Researcher: Let me put both chains down first. The target is an intracellular proteinase inhibitor BsuPI domain-containing protein from unclassified Chloroflexota, possibly one domain of a longer chain.
Target: MALEISPFFSGDQTFYCVVKVANAPEDTTLKAVWTAVDVEGVDPNILISEFELTTESENEFTFNLQNDQLWPPGSYKVEIFMDGTLEKTLEFEVQ
Starting binder, an 89-residue minibinder: MKEAKRLSPELEEAVRAIFRFVFEELEKHGKVTVEDLRRKLRRYAKSPEDARELHNRFAREASETGDEPFQQASVDFFQAYPLEARERQ

Backbone model:
């Protein structure tokens, strides 16, 4: 099983995380957990939000996290779970 | 996290009160504001740690709803939390 994950953002208000899953079983549950790790004006390691989806037959998914304001500069992470098991942690920065 | 952190009875009640407030605002107005959430943090959080625990608990419960408006409310709560922490200094 190959899991490829690429976080990026556009317009400084939306984080994206693309998850590609090879040969996923039917009804696979994916969850993205977004955390502010070291962000200006924020305590370290503050959970931002979580989002869960269940696949049918697709092999590429995009999680997004939208803010109505600019995200504060700092370091963030997204943790990707598959059927409850942490598969990948991706860190990224906002300038 | 090795184990779920137990909240004091007061904080448990606060989480439920905040969740109910958000539900009612979403039903009545279709959204909740960052300022409303900041007022709730001022009312219930006695320390920065309390504010962190209230936000973390809200975010997890909002995720469990599977309801996009609650997930958006968690982002708004995140924005309210940093503002409240700064003002207390």
């Amino acid at each position: 099983m190959a899991l490829e994950i690429s976080p990026f953002f556009s317009g400084d208000q939306t984080f994206y995380c693309v998850v590609k899953v090879a040969n996923a079983p039917e009804d696979t549950t994916l969850k993205a957990v977004w955390t502010a790790v070291d962000v200006e004006g924020v305590d370290p390691n503050i959970l931002i939000s979580e989002f869960e989806l269940t696949t049918e037959s697709e092999n590429e998914f995009t999680f997004n996290l939208q803010n109505d304001q600019l995200w504060p500069p700092g370091s963030y992470k997204v943790e990707i779970f598959m059927d409850g098991t942490l598969e990948k942690t991706l860190e990224f920065e906002v300038q | 996290m090795k184990e779920a952190k137990r909240l004091s009875p007061e904080l448990e009640e606060a989480v439920r009160a905040i969740f109910r407030f958000v539900f009612e605002e979403l039903e009545k107005h279709g959204k909740v504001t960052v300022e409303d959430l900041r007022r709730k943090l001022r009312r219930y959080a006695k320390s920065p740690e309390d504010a962190r625990e209230l936000h973390n608990r809200f975010a997890r419960e909002a995720s469990e709803t599977g309801d996009e408006p609650f997930q958006q409310a968690s982002v708004d709560f995140f924005q309210a939390y940093p503002l409240e922490a700064r003002e207390r200094q």
Which part of the target is in play?

Modeller: A patch of strands and loops. The strands supply Ala36, Ile46 to Phe51 and Asn64 to Gln66; the loops supply Gly41 to Asp43 and Asn67 to Pro73. Ile46, Leu47, Ile48, Phe51, Leu65 and Trp71 offer greasy surface, while Asp43, Glu50 and Asp68 carry negative charge. The structures are models, and every verdict on binding comes from a computed interface score, not from an experiment.

Researcher: The first step is F78E, in the binder's helix 4. The starting design is the template, and it has no reliable predicted placement on the target, so I can't say what Phe78 touches. Does F78E improve complementarity at the interface with the target?

Modeller: No, predicted binding worsens, and the template stays. Glu78 has no dependable placement either, so there are no contacts to explain the result. The mutation does swap a large aromatic side chain for a charged one.

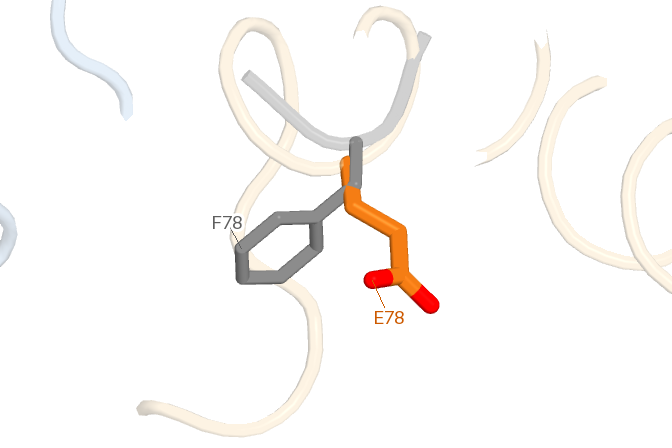
Close-up of F78E, old side chain gray and new one orange, with the old binder laid onto the new pose; no residue of the target, which would be blue, is close enough to be drawn. These views use one predicted model apiece and draw its polar contacts as dashes; the description keeps to bonds found in a majority of the models.

Researcher: Next, S63G in helix 3. Ser63 has no trustworthy contacts to report. Briefly: S63G and binding?

Modeller: The prediction is that it improves it, so S63G joins the template. The model now settles on a pose, in which Gly63 lightly touches the target's Glu50, Phe51 and Glu52. Such slight contacts don't show why glycine helps.

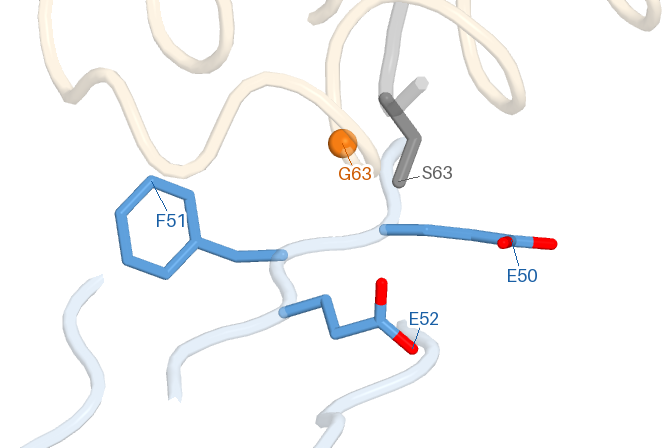
Close-up of S63G, with target residues Glu50, Phe51 and Glu52.

Researcher: With a pose to read, I see Glu68 of helix 4 lying against the target's Phe51. If we make E68N, do we lose affinity?

Modeller: Yes, predicted affinity falls, and by a lot. The template is kept. The variant has no reliable pose, so Asn68 has no contacts to describe. Asparagine is shorter and uncharged, and may cover Phe51 less well.

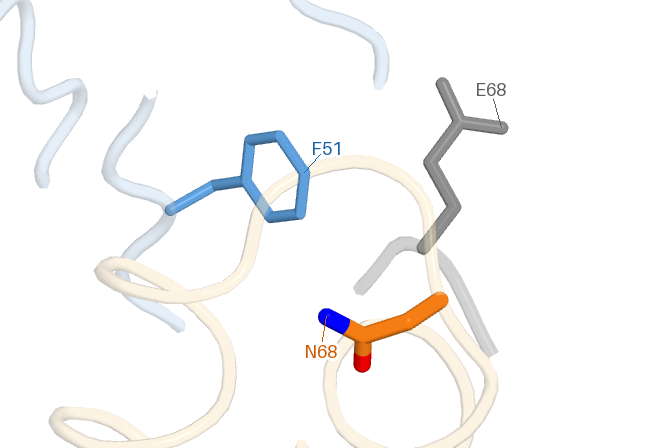
Close-up of E68N, the variant laid onto the earlier design's pose, with target residue Phe51.

Researcher: Now a pair, H55T + Q72K. The side chain of His55, in helix 3, hydrogen-bonds to the backbone of Leu47; that of Gln72, in helix 4, does the same with the backbone of Gln66. Does the pair improve complementarity at the interface with the target?

Modeller: No, predicted binding worsens sharply, and neither mutation is carried forward. Confidence in the pose is lost, so neither Thr55 nor Lys72 has a contact to read. Losing two polar anchors together may be costly, but the pair can't tell us which matters more.

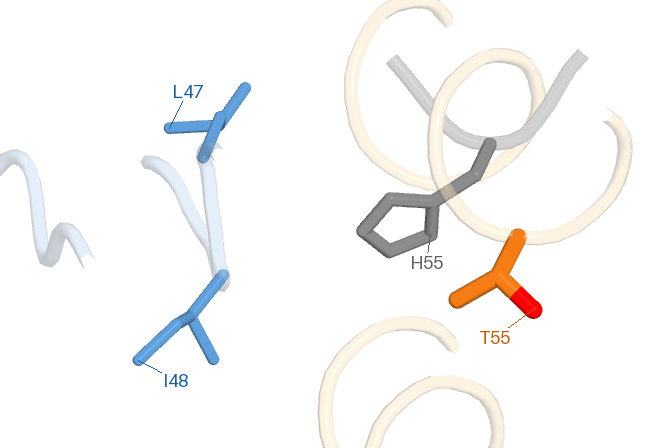
Close-up of H55T, with target residues Leu47 and Ile48.

Researcher: Another pair in helix 4: V75R + L83N. Val75 sits against Leu65, Asn67 and Trp71, while Leu83 has no steady contact with the target. Briefly: V75R + L83N and binding?

Modeller: The pair is predicted to impair it severely, so the template stands. Again no clear pose emerges. A long, charged arginine probably suits that partly greasy spot poorly, though L83N may share the blame.

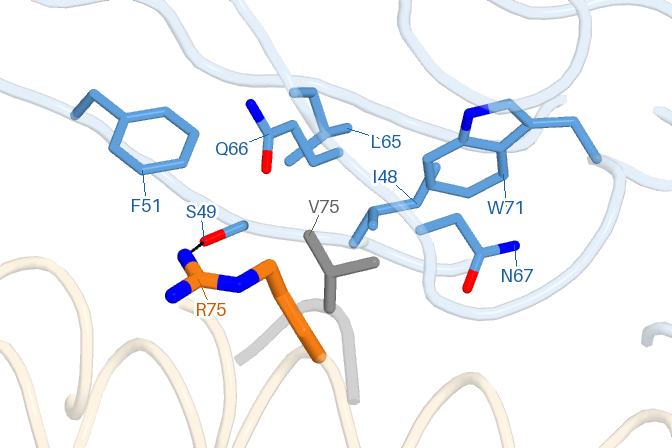
Close-up of V75R, with target residues Ile48, Ser49, Phe51, Leu65, Gln66, Asn67 and Trp71.

Researcher: Back to position 78. In the current template, Phe78 presses on Ala36, Val42, Ile46, Ile48 and Trp71. If we make F78H, do we lose affinity?

Modeller: Yes, affinity is predicted to fall, and Phe78 stays in the template. His78 comes without a dependable pose. Histidine is aromatic too, but smaller and more polar, which probably fits these mostly greasy neighbours less well.

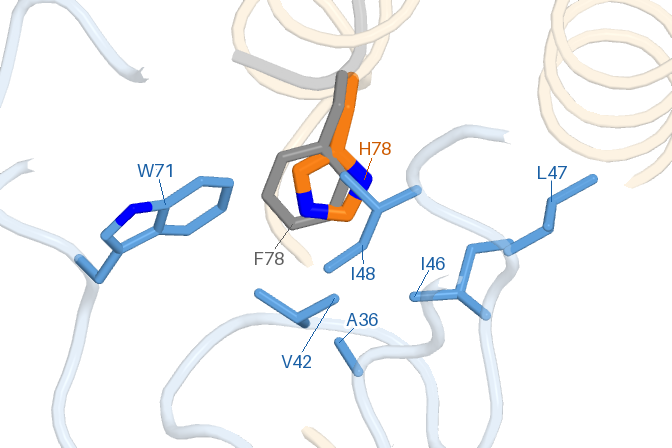
Close-up of F78H, with target residues Ala36, Val42, Ile46, Leu47, Ile48 and Trp71.

Researcher: Next, D67S + P82V. Asp67, in a loop, only grazes Phe51, and Pro82, in helix 4, has no lasting contact. Does this pair improve complementarity at the interface with the target?

Modeller: Yes, predicted binding improves by a wide margin, and both mutations enter the template. Ser67 still only grazes Phe51, but Val82 now rests on Val42 and Pro72. Elsewhere, Arg52 gains contact with Asp43, and Phe78 trades Val42 for Pro72; Gln79 loses a hydrogen bond to Asp68. Val82's new greasy contacts may contribute, but the two mutations aren't tested apart.

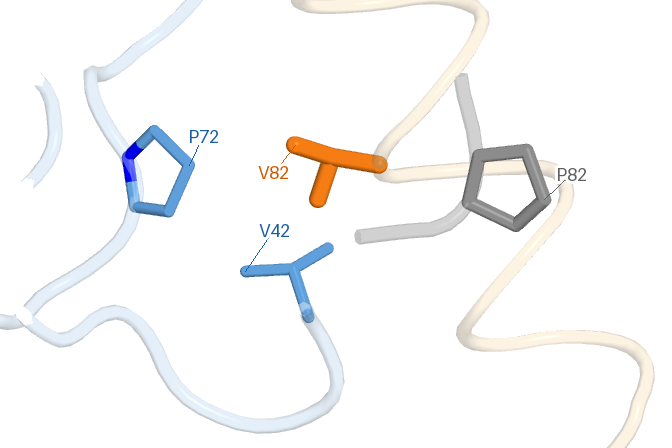
Close-up of P82V, the old binder laid onto the new pose, with target residues Val42 and Pro72.

Researcher: Now H55Y + Q89Y. His55 still bonds to the backbone of Leu47, and Gln89, in a loop, brushes Gly41. Briefly: H55Y + Q89Y and binding?

Modeller: The model expects the pair to impair it, so the template is unchanged. Tyr55 actually gains contacts: it lies on Ile46 and Leu47, and its side chain bonds to the backbones of Leu47 and Ile48. Tyr89 loses the light touch on Gly41. These contacts don't explain the decline.

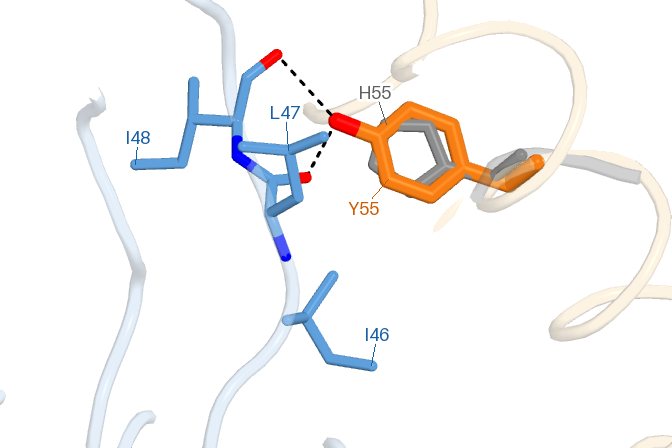
Close-up of H55Y, with target residues Ile46, Leu47 and Ile48.

Researcher: One turn along helix 3, Asn56 has slight contact with Ile46 and Leu47. If we make N56F, do we lose affinity?

Modeller: No, predicted affinity is about the same, and the template keeps Asn56. Phe56 lies more firmly on Leu47, and Arg60 gains a salt bridge with Glu50. Neither change registers as a benefit, and the contacts don't say why.

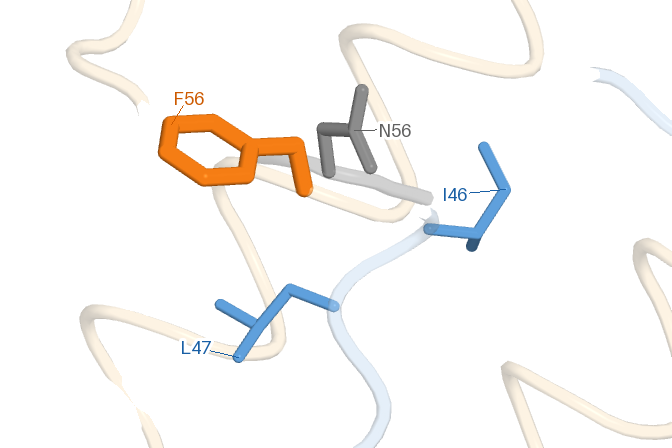
Close-up of N56F, with target residues Ile46 and Leu47.

Researcher: Position 75 again, now with V75A alone. Val75 still covers Leu65, Asn67 and Trp71. Does V75A improve complementarity at the interface with the target?

Modeller: No, binding is predicted to worsen, and Val75 remains. Ala75 keeps Leu65 but loses Asn67 and Trp71, probably because its side chain is too small. Gln71 gains two hydrogen bonds, from its backbone to Ser49 and from its side chain to the backbone of Asn64, and Asp76 no longer sits near the like-charged Asp68. Those apparent gains don't rescue the prediction.

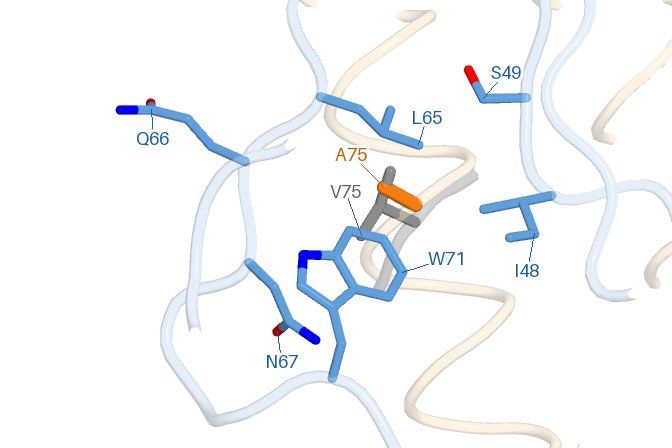
Close-up of V75A, with target residues Ile48, Ser49, Leu65, Gln66, Asn67 and Trp71.

Researcher: Further down helix 4, Ala85 lightly meets Gly41 and Val42. Briefly: A85F and binding?

Modeller: It impairs it, by the prediction, so Ala85 stays in the template. Phe85 adds only a faint touch on Asp43 to the two old ones. The bulk buys little contact, though that alone doesn't account for a loss.

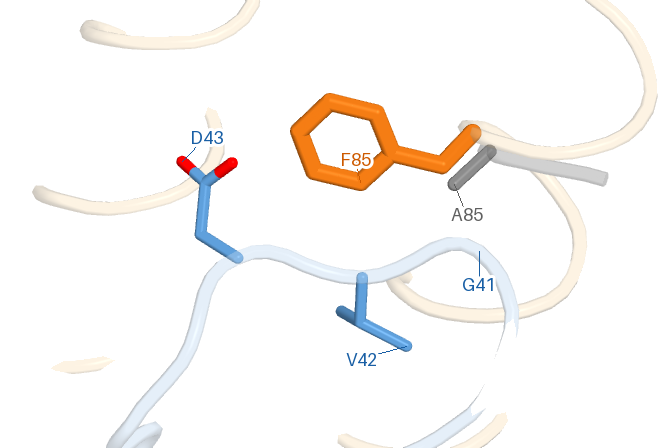
Close-up of A85F, with target residues Gly41, Val42 and Asp43.

Researcher: What about a greasy but non-aromatic side chain at 78? Phe78 now covers Ala36, Ile46, Ile48, Trp71 and Pro72. If we make F78M, do we lose affinity?

Modeller: Yes, the predicted affinity falls, and the template keeps Phe78. Met78 holds only Ile46 and Ile48. Arg52 loses its salt bridge with Asp43, and Ser74 its bond to the backbone of Ile48; new contacts from Arg60 to Glu50 and from Gly63 to Glu52 don't make up for this. Methionine is greasy but lacks the aromatic ring, which may be why it covers less here.

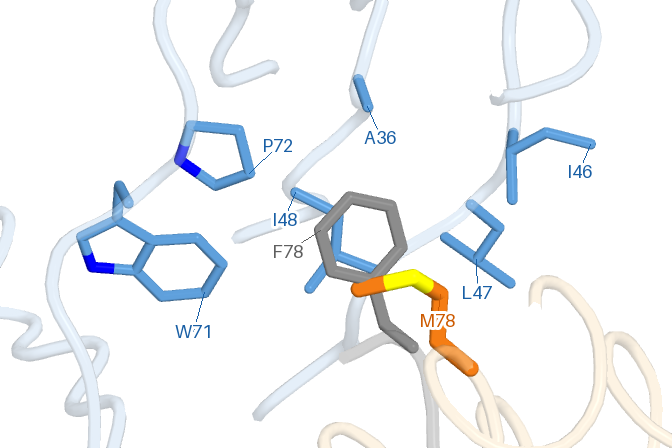
Close-up of F78M, with target residues Ala36, Ile46, Leu47, Ile48, Trp71 and Pro72.

Researcher: Ser74 is next, in helix 4, its side chain bonded to the backbone of Ile48. Does S74I improve complementarity at the interface with the target?

Modeller: No, the model has binding worsen, and Ser74 is retained. Ile74 leans on Ser49 but can't form that side-chain hydrogen bond, a likely part of the cost. Glu68 also loses its contact with Phe51.

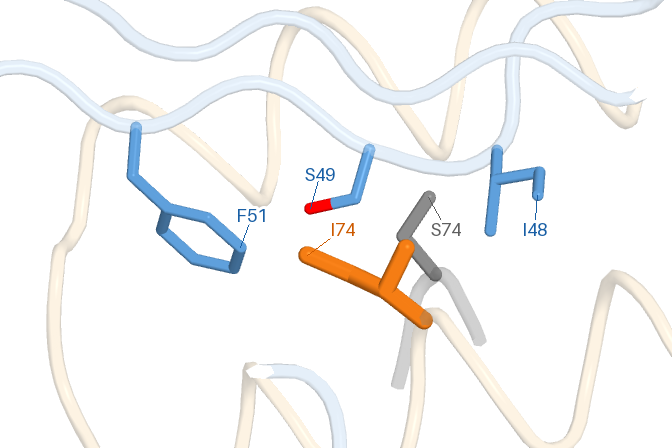
Close-up of S74I, with target residues Ile48, Ser49 and Phe51.

Researcher: Position 85 once more, where Ala85 still has only slight contact with Gly41 and Val42. Briefly: A85E and binding?

Modeller: No real effect is predicted, so the template stays as it is. Glu85 rests more firmly on Val42 but no longer touches Gly41. That exchange may simply be neutral.

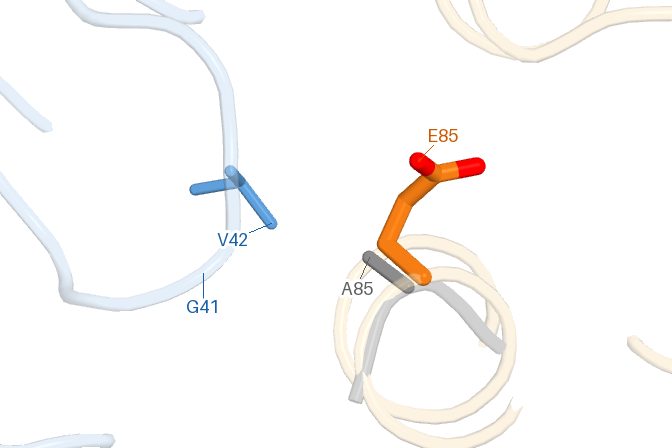
Close-up of A85E, with target residues Gly41 and Val42.

Researcher: Gln79, in helix 4, both lies against Gln69 and hydrogen-bonds to it. If we make Q79M, do we lose affinity?

Modeller: No, we are predicted to gain it, and Q79M joins the template. Met79 spreads over Asn67, Gln69 and Pro72. The hydrogen bond goes, but a greasy, flexible side chain probably makes up for it with broader contact.

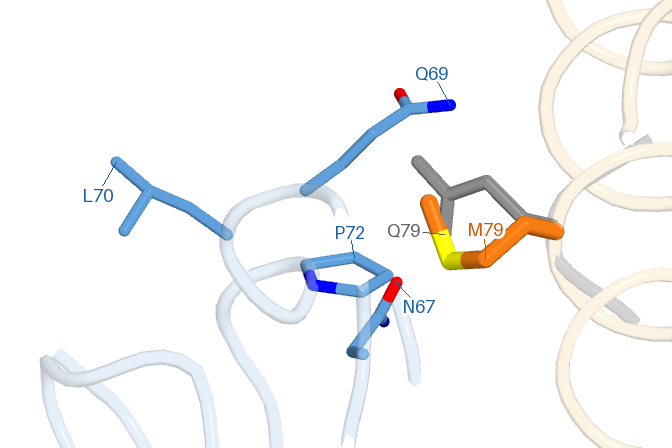
Close-up of Q79M, with target residues Asn67, Gln69, Leu70 and Pro72.

Researcher: Stay there and try M79P, starting from Met79's contacts with Asn67, Gln69 and Pro72. Does it improve complementarity at the interface with the target?

Modeller: No, predicted binding worsens greatly, and Met79 stays. Pro79 only skims Asn67 and Gln69. Glu68 loses Phe51 and Gln71 loses Leu65, while new hydrogen bonds from Ser74, Arg86 and Gln89 don't compensate. Proline tends to disrupt a helix, which may be why the damage reaches beyond one residue.

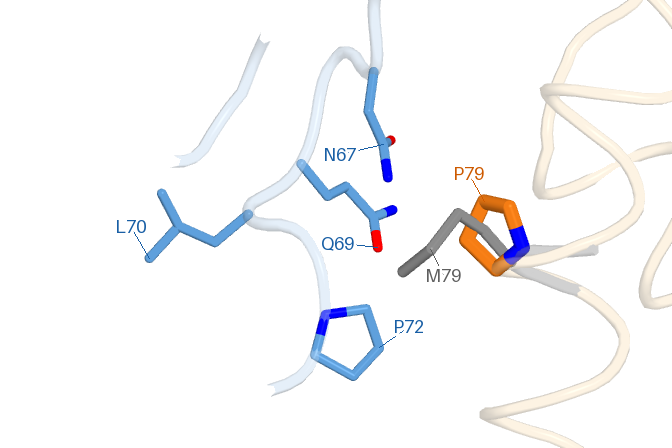
Close-up of M79P, with target residues Asn67, Gln69, Leu70 and Pro72.

Researcher: Now S67Y + D76Y. Ser67 grazes Phe51, and Asp76, in helix 4, sits close to Asp68, a like charge. Briefly: S67Y + D76Y and binding?

Modeller: The pair has no clear effect in the prediction, so neither mutation is adopted. Tyr67 loses its touch on Phe51, while Tyr76 lies against Asp68 and removes the like-charge pairing. Gln71 and Gln89 gain hydrogen bonds, but Gln71 loses Leu65. Gains and losses may offset each other, and the pair can't separate the two mutations.

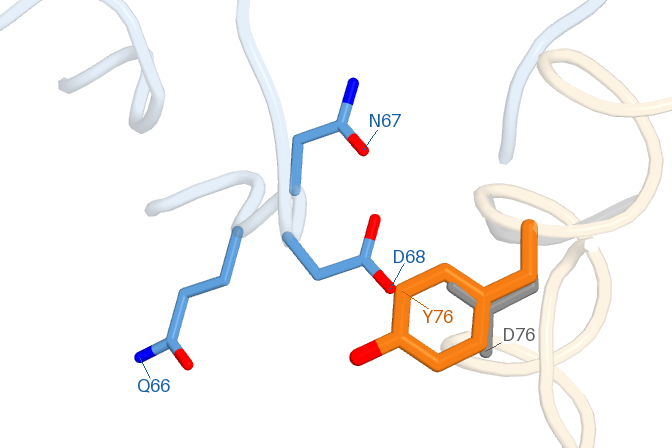
Close-up of D76Y, with target residues Gln66, Asn67 and Asp68.

Researcher: Which design stands at the end?

Modeller: That was the last step, so the template from Q79M is the overall best. It carries S63G, D67S, P82V and Q79M, and is predicted to bind far better than the start, with a confident modelled interface.
Final binder: MKEAKRLSPELEEAVRAIFRFVFEELEKHGKVTVEDLRRKLRRYAKSPEDARELHNRFAREAGETGSEPFQQASVDFFMAYVLEARERQ

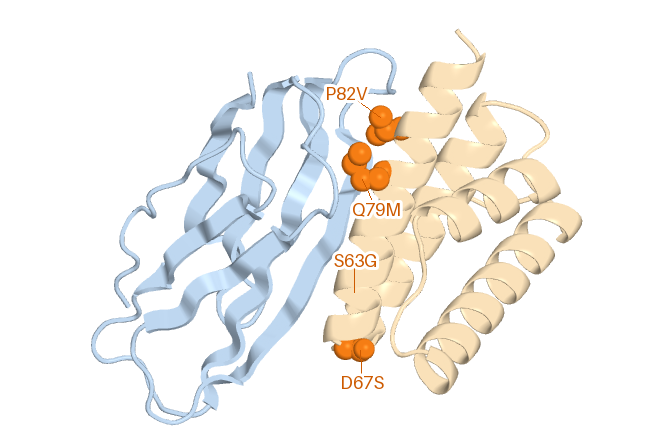
The whole final complex, target pale blue and binder pale orange, with the side chains that differ from the start as orange spheres.

Researcher: So what does this target want from a binder?

Modeller: The predictions favor a large, greasy aromatic at the centre: Phe78, over Ala36, Ile46, Ile48, Trp71 and Pro72. Glutamate, histidine and methionine all fare worse there. Beside it, Val75 suits Leu65, Asn67 and Trp71; alanine is too small, and arginine fails in a pair. Met79 is favored over glutamine, and proline there is to be avoided. Val82 looks useful against Val42 and Pro72, but its gain is shared with D67S.

Around that core, keep polar side chains that reach the target's backbone. Ser74 bonds to Ile48, and isoleucine is worse. His55 and Gln72 reach Leu47 and Gln66, though their replacements were only tried in pairs. Keep Glu68 against Phe51, since asparagine does much worse. Arg52 forms a salt bridge with Asp43, a sensible match of charges that no step tests directly.

Glycine is favored at 63, for reasons the contacts leave open. At the margins, extra size earns little: N56F and A85E are neutral, and A85F is worse. More contacts don't guarantee a better prediction, as H55Y + Q89Y shows.